An arginine on one strand of a gammaproteobacterial acylphosphatase lies between two aromatic rings of an antibody Fv, a tryptophan from the heavy chain and a phenylalanine from the light. The site extends from there across neighboring strands, a helix and loops. All structures and changes in binding here come from computation, not measurement.

Target acylphosphatase: MRALRFAVFGRVQGVGFRAFTRRVALRHSLVGWARNCSDGSVDILLVGDRETIEKARADILRGPALSRVERSAALPTPTALPTSDFEVG

Starting Fv: VH: EVQLVQSGPEVKKPGASIKVSCRASGYSFELYSITWVRQAPGQGLEWMGWIFPLLGTTNSAQKFQGRVTMTTDTSTSTAYMEVRSLRSDDTAVYYCAREGEYDDDGDLKIYWGQGTLVTVSS VL: DIVMTQSPLSLPVTLGQPASISCRSSRGLLYSGGYTYLNWFQQRPGQSPRRLIHNVSNRASGVPDRFSGSGSRTDFTLKISRVEAEDVGVYYCMQSYEFRSTFGQGTKVEIK

The prefixes H: and L: mark the binder's heavy and light chains, and unprefixed residues belong to the target. Numbering is sequential along each chain. Each candidate is compared with its parent, the best design so far.

With H:T57D, does the binder become less sticky toward the target? Yes, it is predicted to be less sticky. In CDR-H2, H:T57 hydrogen-bonds to the backbone of E70. The candidate cannot be placed reliably, but repulsion between aspartate and the acidic E70 is a plausible cost.

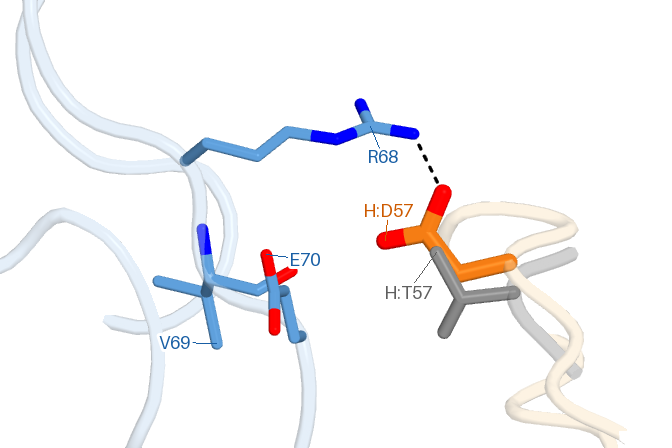
H:T57D near R68, V69 and E70, with the old side chain gray, the new one orange and target residues blue. Here and below, any dashes link polar atoms that lie close in one sampled model; some don't hold up in repeat predictions, and the text doesn't count them.

Is binding preserved in the H:L31E candidate? No, predicted binding is reduced. H:L31 in CDR-H1 rests against helix residue A58 while its backbone hydrogen-bonds to R57. The new arrangement is uncertain, though a charge probably suits the alanine's nonpolar surface poorly.

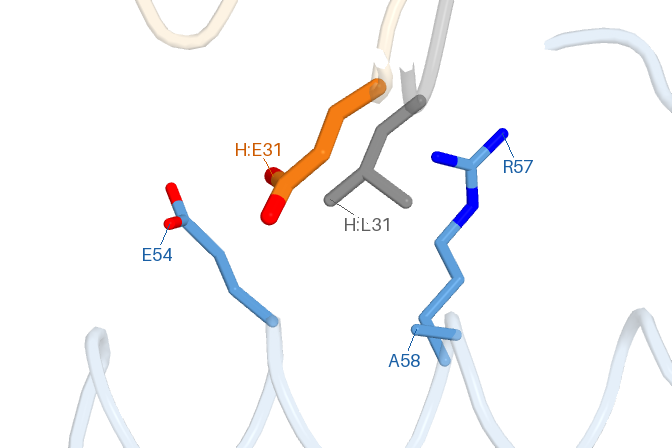
H:L31E laid onto the parent's pose, beside E54, R57 and A58.

Does binding rise after L:Y35F? No, it stays about flat in the prediction, and the parent is kept. Either ring at this CDR-L1 position lies against L75 and P76, and L:Y37 now touches L75 too. The hydroxyl appears dispensable on this nonpolar loop.

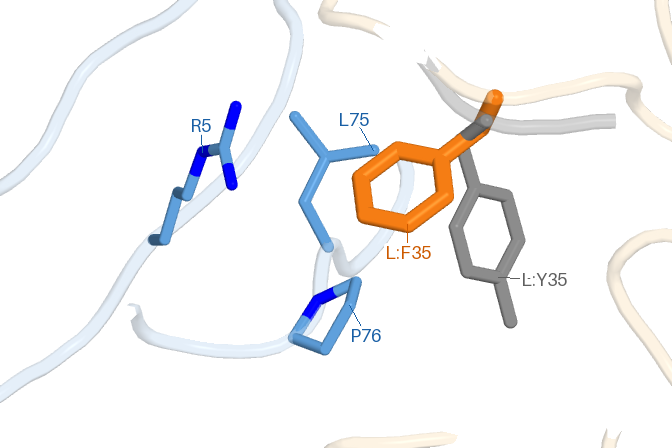
L:Y35F with R5, L75 and P76.

Should H:E99N be avoided? Yes, computed binding drops. H:E99 in CDR-H3 only grazes S72 and A73, and the candidate has no dependable structure, so contacts do not explain the loss.

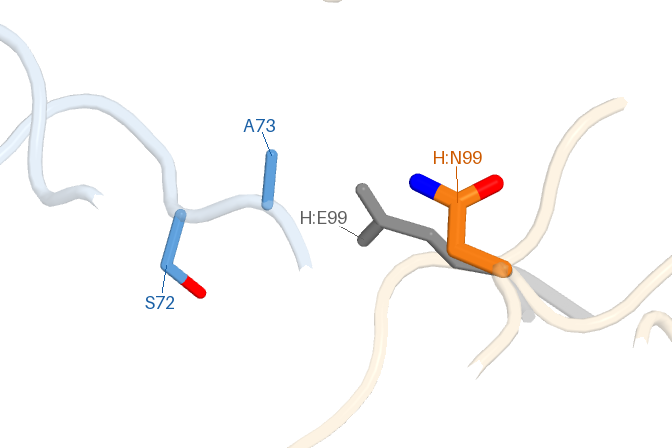
H:E99N beside S72 and A73.

Is the effect of H:E99Y on affinity positive, negative, or null? Negative, as modelled. A bulky ring replaces the glutamate near S72 and A73. Where it settles is unclear, so crowding is only a possibility.

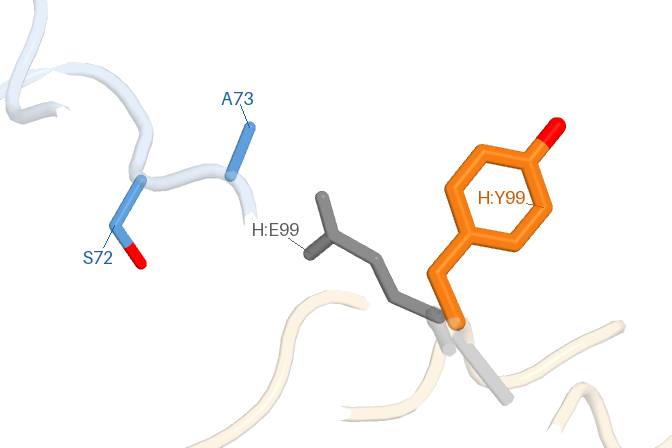
H:E99Y beside S72 and A73.

Is the H:Y102L candidate likely to gain or lose affinity? It is expected to lose affinity. H:Y102 in CDR-H3 spans A74, L75 and P76. The leucine's position is unresolved, but it may cover this stretch less well than a broad, flat ring.

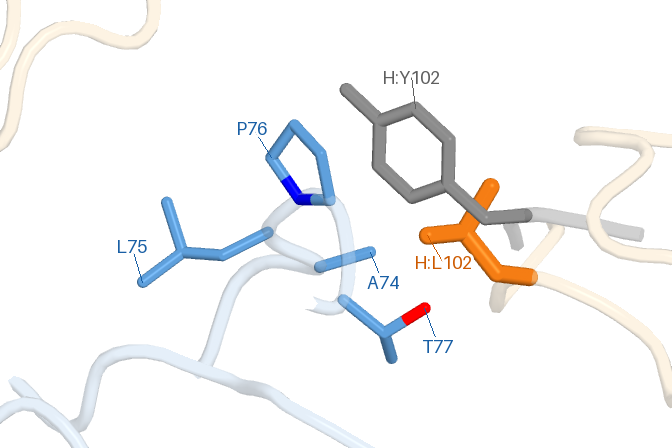
H:Y102L with A74, L75, P76 and T77.

Does H:E99K make the binder less sticky? Yes, according to the prediction. The charge reverses beside S72 and A73, and no trustworthy complex emerges. With amide, aromatic and basic replacements all faring worse, the glutamate may support the shape of CDR-H3 or complement the arginine-rich site.

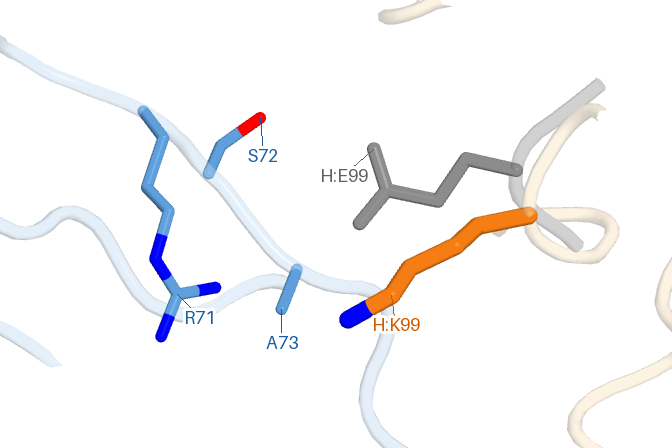
H:E99K laid onto the parent's pose, near R71, S72 and A73.

Is binding preserved with L:Y31N? No, modelled binding is reduced. L:Y31 in CDR-L1 merely brushes D39, and the asparagine cannot be located with confidence. So faint a contact leaves the result unexplained.

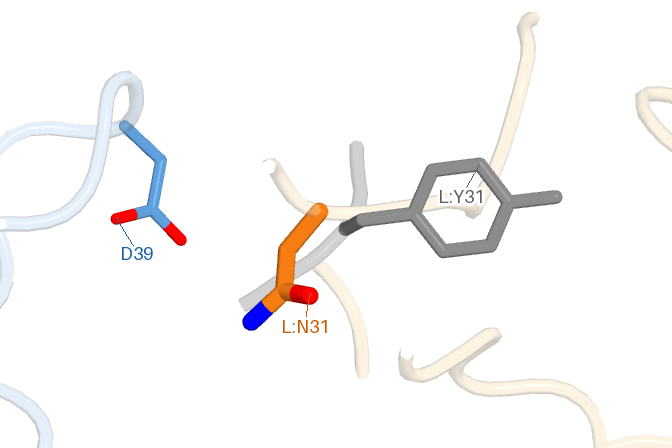
L:Y31N next to D39.

Does binding rise after L:Y35G? No, it is predicted to fall. Glycine removes the ring that covers L75 and P76, leaving the binding geometry in doubt. Since phenylalanine is tolerated, the ring probably matters, although glycine may also loosen the loop.

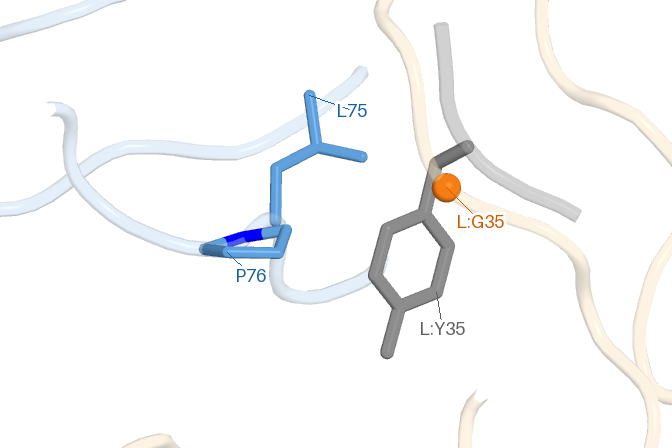
L:Y35G next to L75 and P76.

Should H:T57Y be avoided in this parent? Yes, predicted binding drops. Threonine's short side chain reaches the E70 backbone, whereas tyrosine carries its hydroxyl much farther out. The ring may fit poorly in this setting, but there is no reliable structure to confirm that.

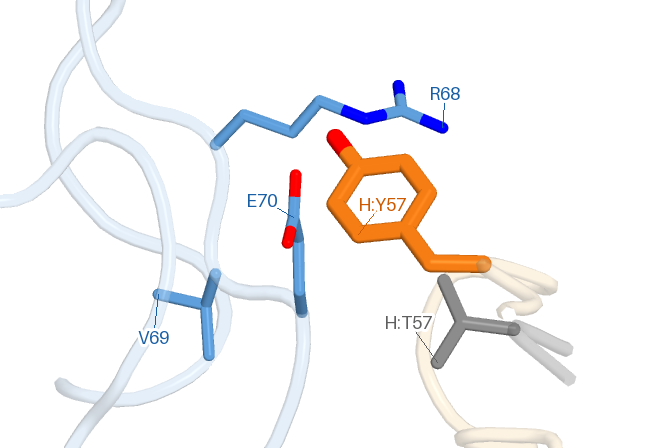
H:T57Y near R68, V69 and E70.

Is the effect of L:E98G positive, negative, or null? Positive for computed affinity, and this candidate becomes the parent. The CDR-L3 glutamate hardly meets R71, whereas glycine hydrogen-bonds to it through the backbone, perhaps because it can turn more freely. Elsewhere, H:L54 gains contact with R62, H:E101 with L4, and L:Y31 with D39.

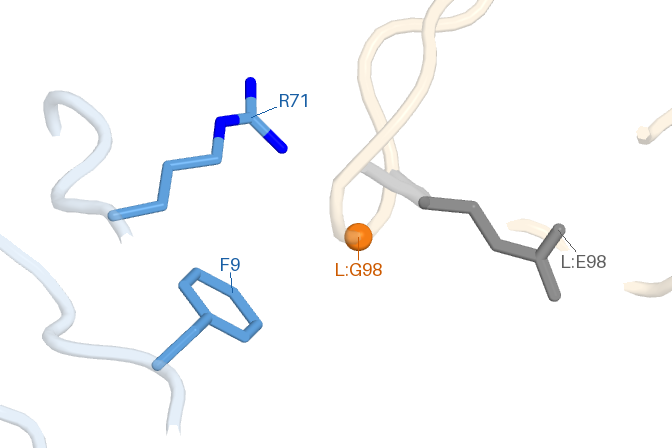
L:E98G with F9 and R71.

Is H:G100W likely to add or cost affinity? It is expected to cost affinity. Tryptophan at this CDR-H3 position presses on A74, which glycine scarcely reaches, but H:L54 leaves R62 and the L:S96 backbone loses a hydrogen bond to R71. The added bulk may shift the wider interface.

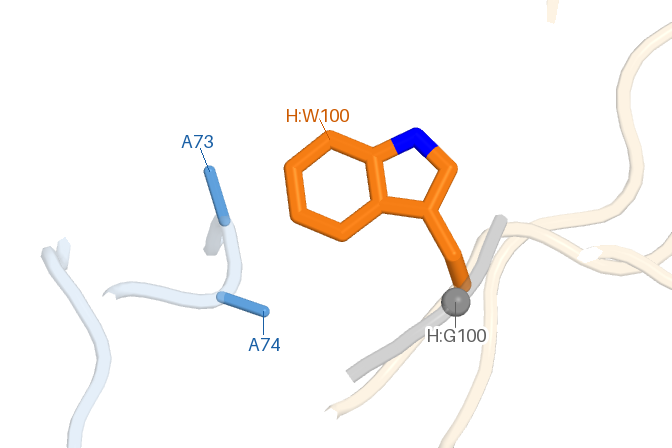
H:G100W beside A73 and A74.

With H:L55V, does the binder become less sticky? No, it is predicted to become stickier, and the substitution is carried forward. This CDR-H2 residue trades V69 for R68, and H:T57 settles against E70. However, the hydrogen bonds from H:S28 to E54 and L:S96 to R71 disappear, as does L:F99's contact with E70. The shorter side chain may seat the loop better, though these mixed changes do not establish why.

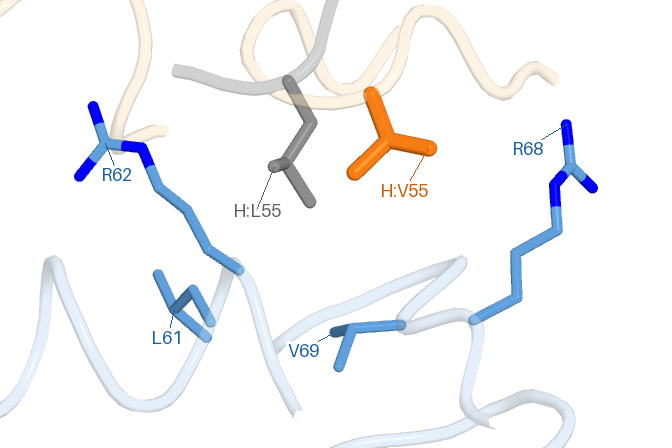
H:L55V among L61, R62, R68 and V69.

Is binding preserved when H:T57Y is made in this newer parent? Yes, predicted binding is essentially preserved, and the parent stays. Tyrosine still leans on E70 but gives up the bond to its backbone. L:S96 regains its bond to R71, possibly compensating, while L:Y31 loses contact with C37. Tolerance for this ring seems to depend on the surrounding sequence.

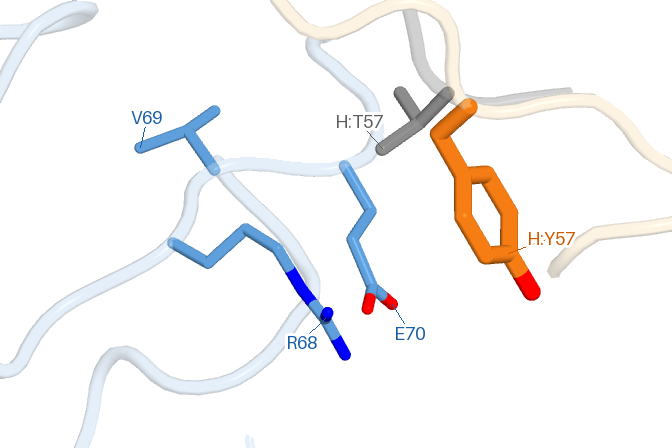
H:T57Y with R68, V69 and E70.

Does binding rise after H:T57H? No, computed binding falls sharply. Histidine exchanges threonine's bond to the E70 backbone for bonds to R68 and the V69 backbone, and lies against R68 and E70. L:S96 also rejoins R71, and L:F99 rejoins E70. These contacts do not explain the fall, a reminder that more contacts need not mean a better design.

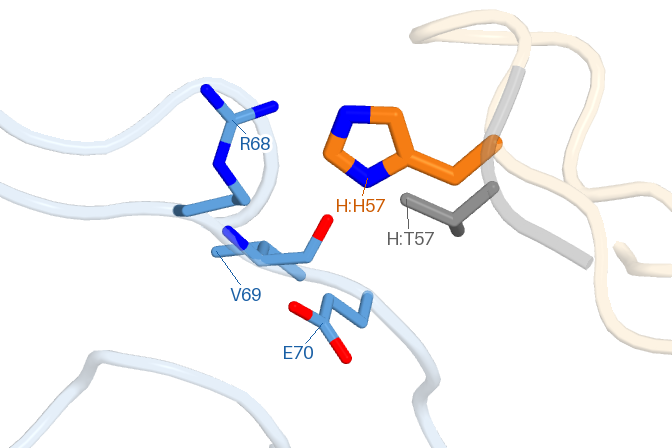
H:T57H with R68, V69 and E70.

Should H:L54I be avoided? No, it greatly boosts predicted binding and becomes the parent. Isoleucine in CDR-H2 keeps leucine's contacts with L61 and R62 and adds A58. H:F52 now reaches R71 and S72, and H:S28 recovers its bond to E54. Branching nearer the backbone probably fits this helix face more snugly.

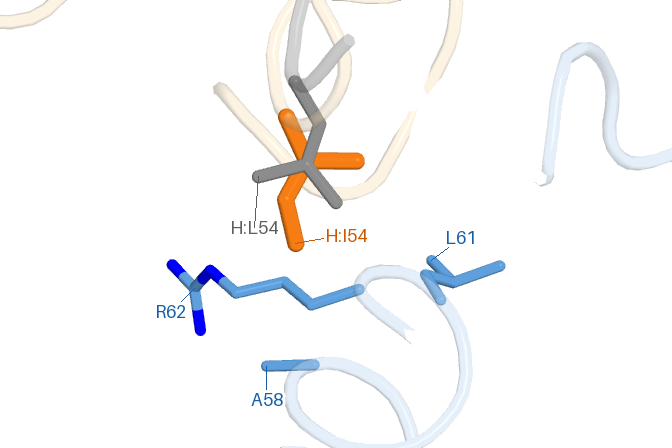
H:L54I against A58, L61 and R62.

Is the effect of H:Y102W on affinity positive, negative, or null? Negative, by prediction. Tryptophan retains L75 and P76 and hydrogen-bonds to the L75 backbone, but abandons A74. H:E101 swaps its L4 contact for a salt bridge with R50, and L:Y37 meets A73. Since leucine also fares worse, tyrosine's size and shape seem the better match.

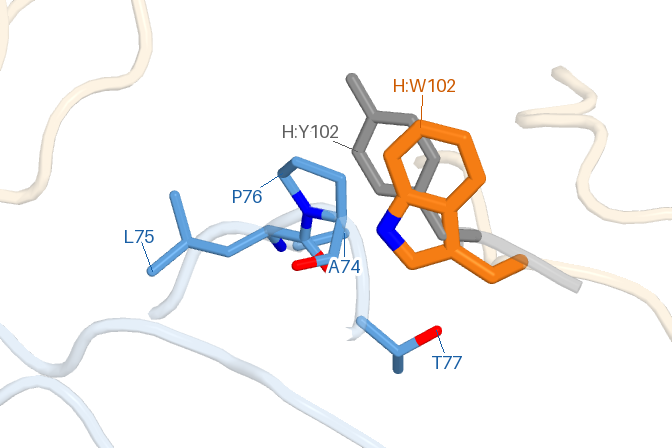
H:Y102W with A74, L75, P76 and T77.

Is the H:I54M candidate likely to gain or lose affinity? A large loss is expected. Methionine touches L61 and R62 but misses A58. H:F52 moves from R71 and S72 to V69, and H:S28 releases E54. New contacts of H:Y32 with R57 and H:V55 with R68 apparently cannot compensate. As with leucine, hydrophobicity alone seems no substitute for isoleucine's shape.

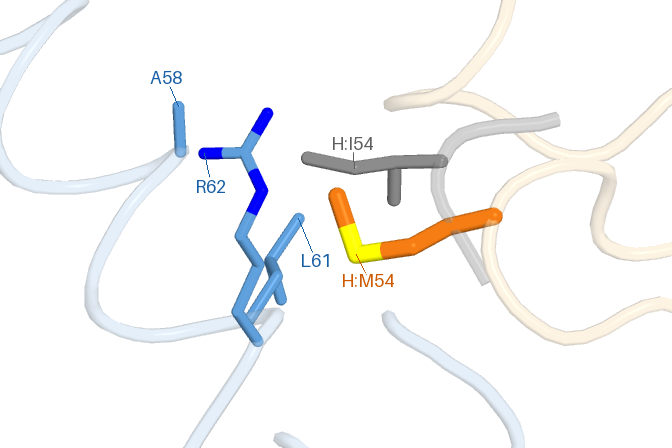
H:I54M near A58, L61 and R62.

The best design combines L:E98G, H:L55V and H:L54I. It is predicted to bind far better than the start, with a confidently modelled interface.

Final Fv: VH: EVQLVQSGPEVKKPGASIKVSCRASGYSFELYSITWVRQAPGQGLEWMGWIFPIVGTTNSAQKFQGRVTMTTDTSTSTAYMEVRSLRSDDTAVYYCAREGEYDDDGDLKIYWGQGTLVTVSS VL: DIVMTQSPLSLPVTLGQPASISCRSSRGLLYSGGYTYLNWFQQRPGQSPRRLIHNVSNRASGVPDRFSGSGSRTDFTLKISRVEAEDVGVYYCMQSYGFRSTFGQGTKVEIK

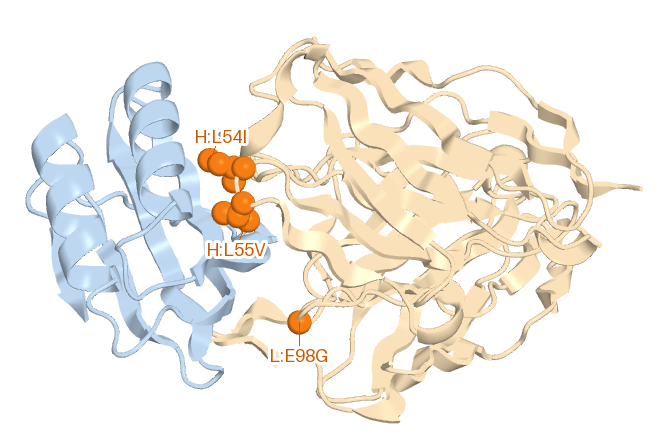
The whole final complex, with the target pale blue, the binder pale orange and side chains that differ from the start as orange spheres.

Against the target's helix, the predictions favor closely fitted nonpolar side chains: isoleucine at H:54 on A58, L61 and R62, leucine at H:31 on A58, and a compact valine nearby at H:55. Around R71, the modelled interface uses the rings of H:W50, H:F52 and L:F99, plus a backbone hydrogen bond from glycine at L:98. Over L75 and P76, the favored residues are tyrosine at H:102 and tyrosine or phenylalanine at L:35.

The predictions also favor keeping H:T57 at the E70 backbone, H:E99 despite its scant contact, and L:Y31, which ends up against A7, C37, D39 and L75 with a hydrogen bond to S41. Salt bridges from H:E30 to R62 and H:D104 to R2, and the bond from H:S28 to E54, add polar links, though no substitution tests them.

They argue against acids at H:31 or H:57, stripping the rings from L:31, L:35 or H:102, tryptophan at H:100 or H:102, and above all histidine at H:57 or methionine at H:54.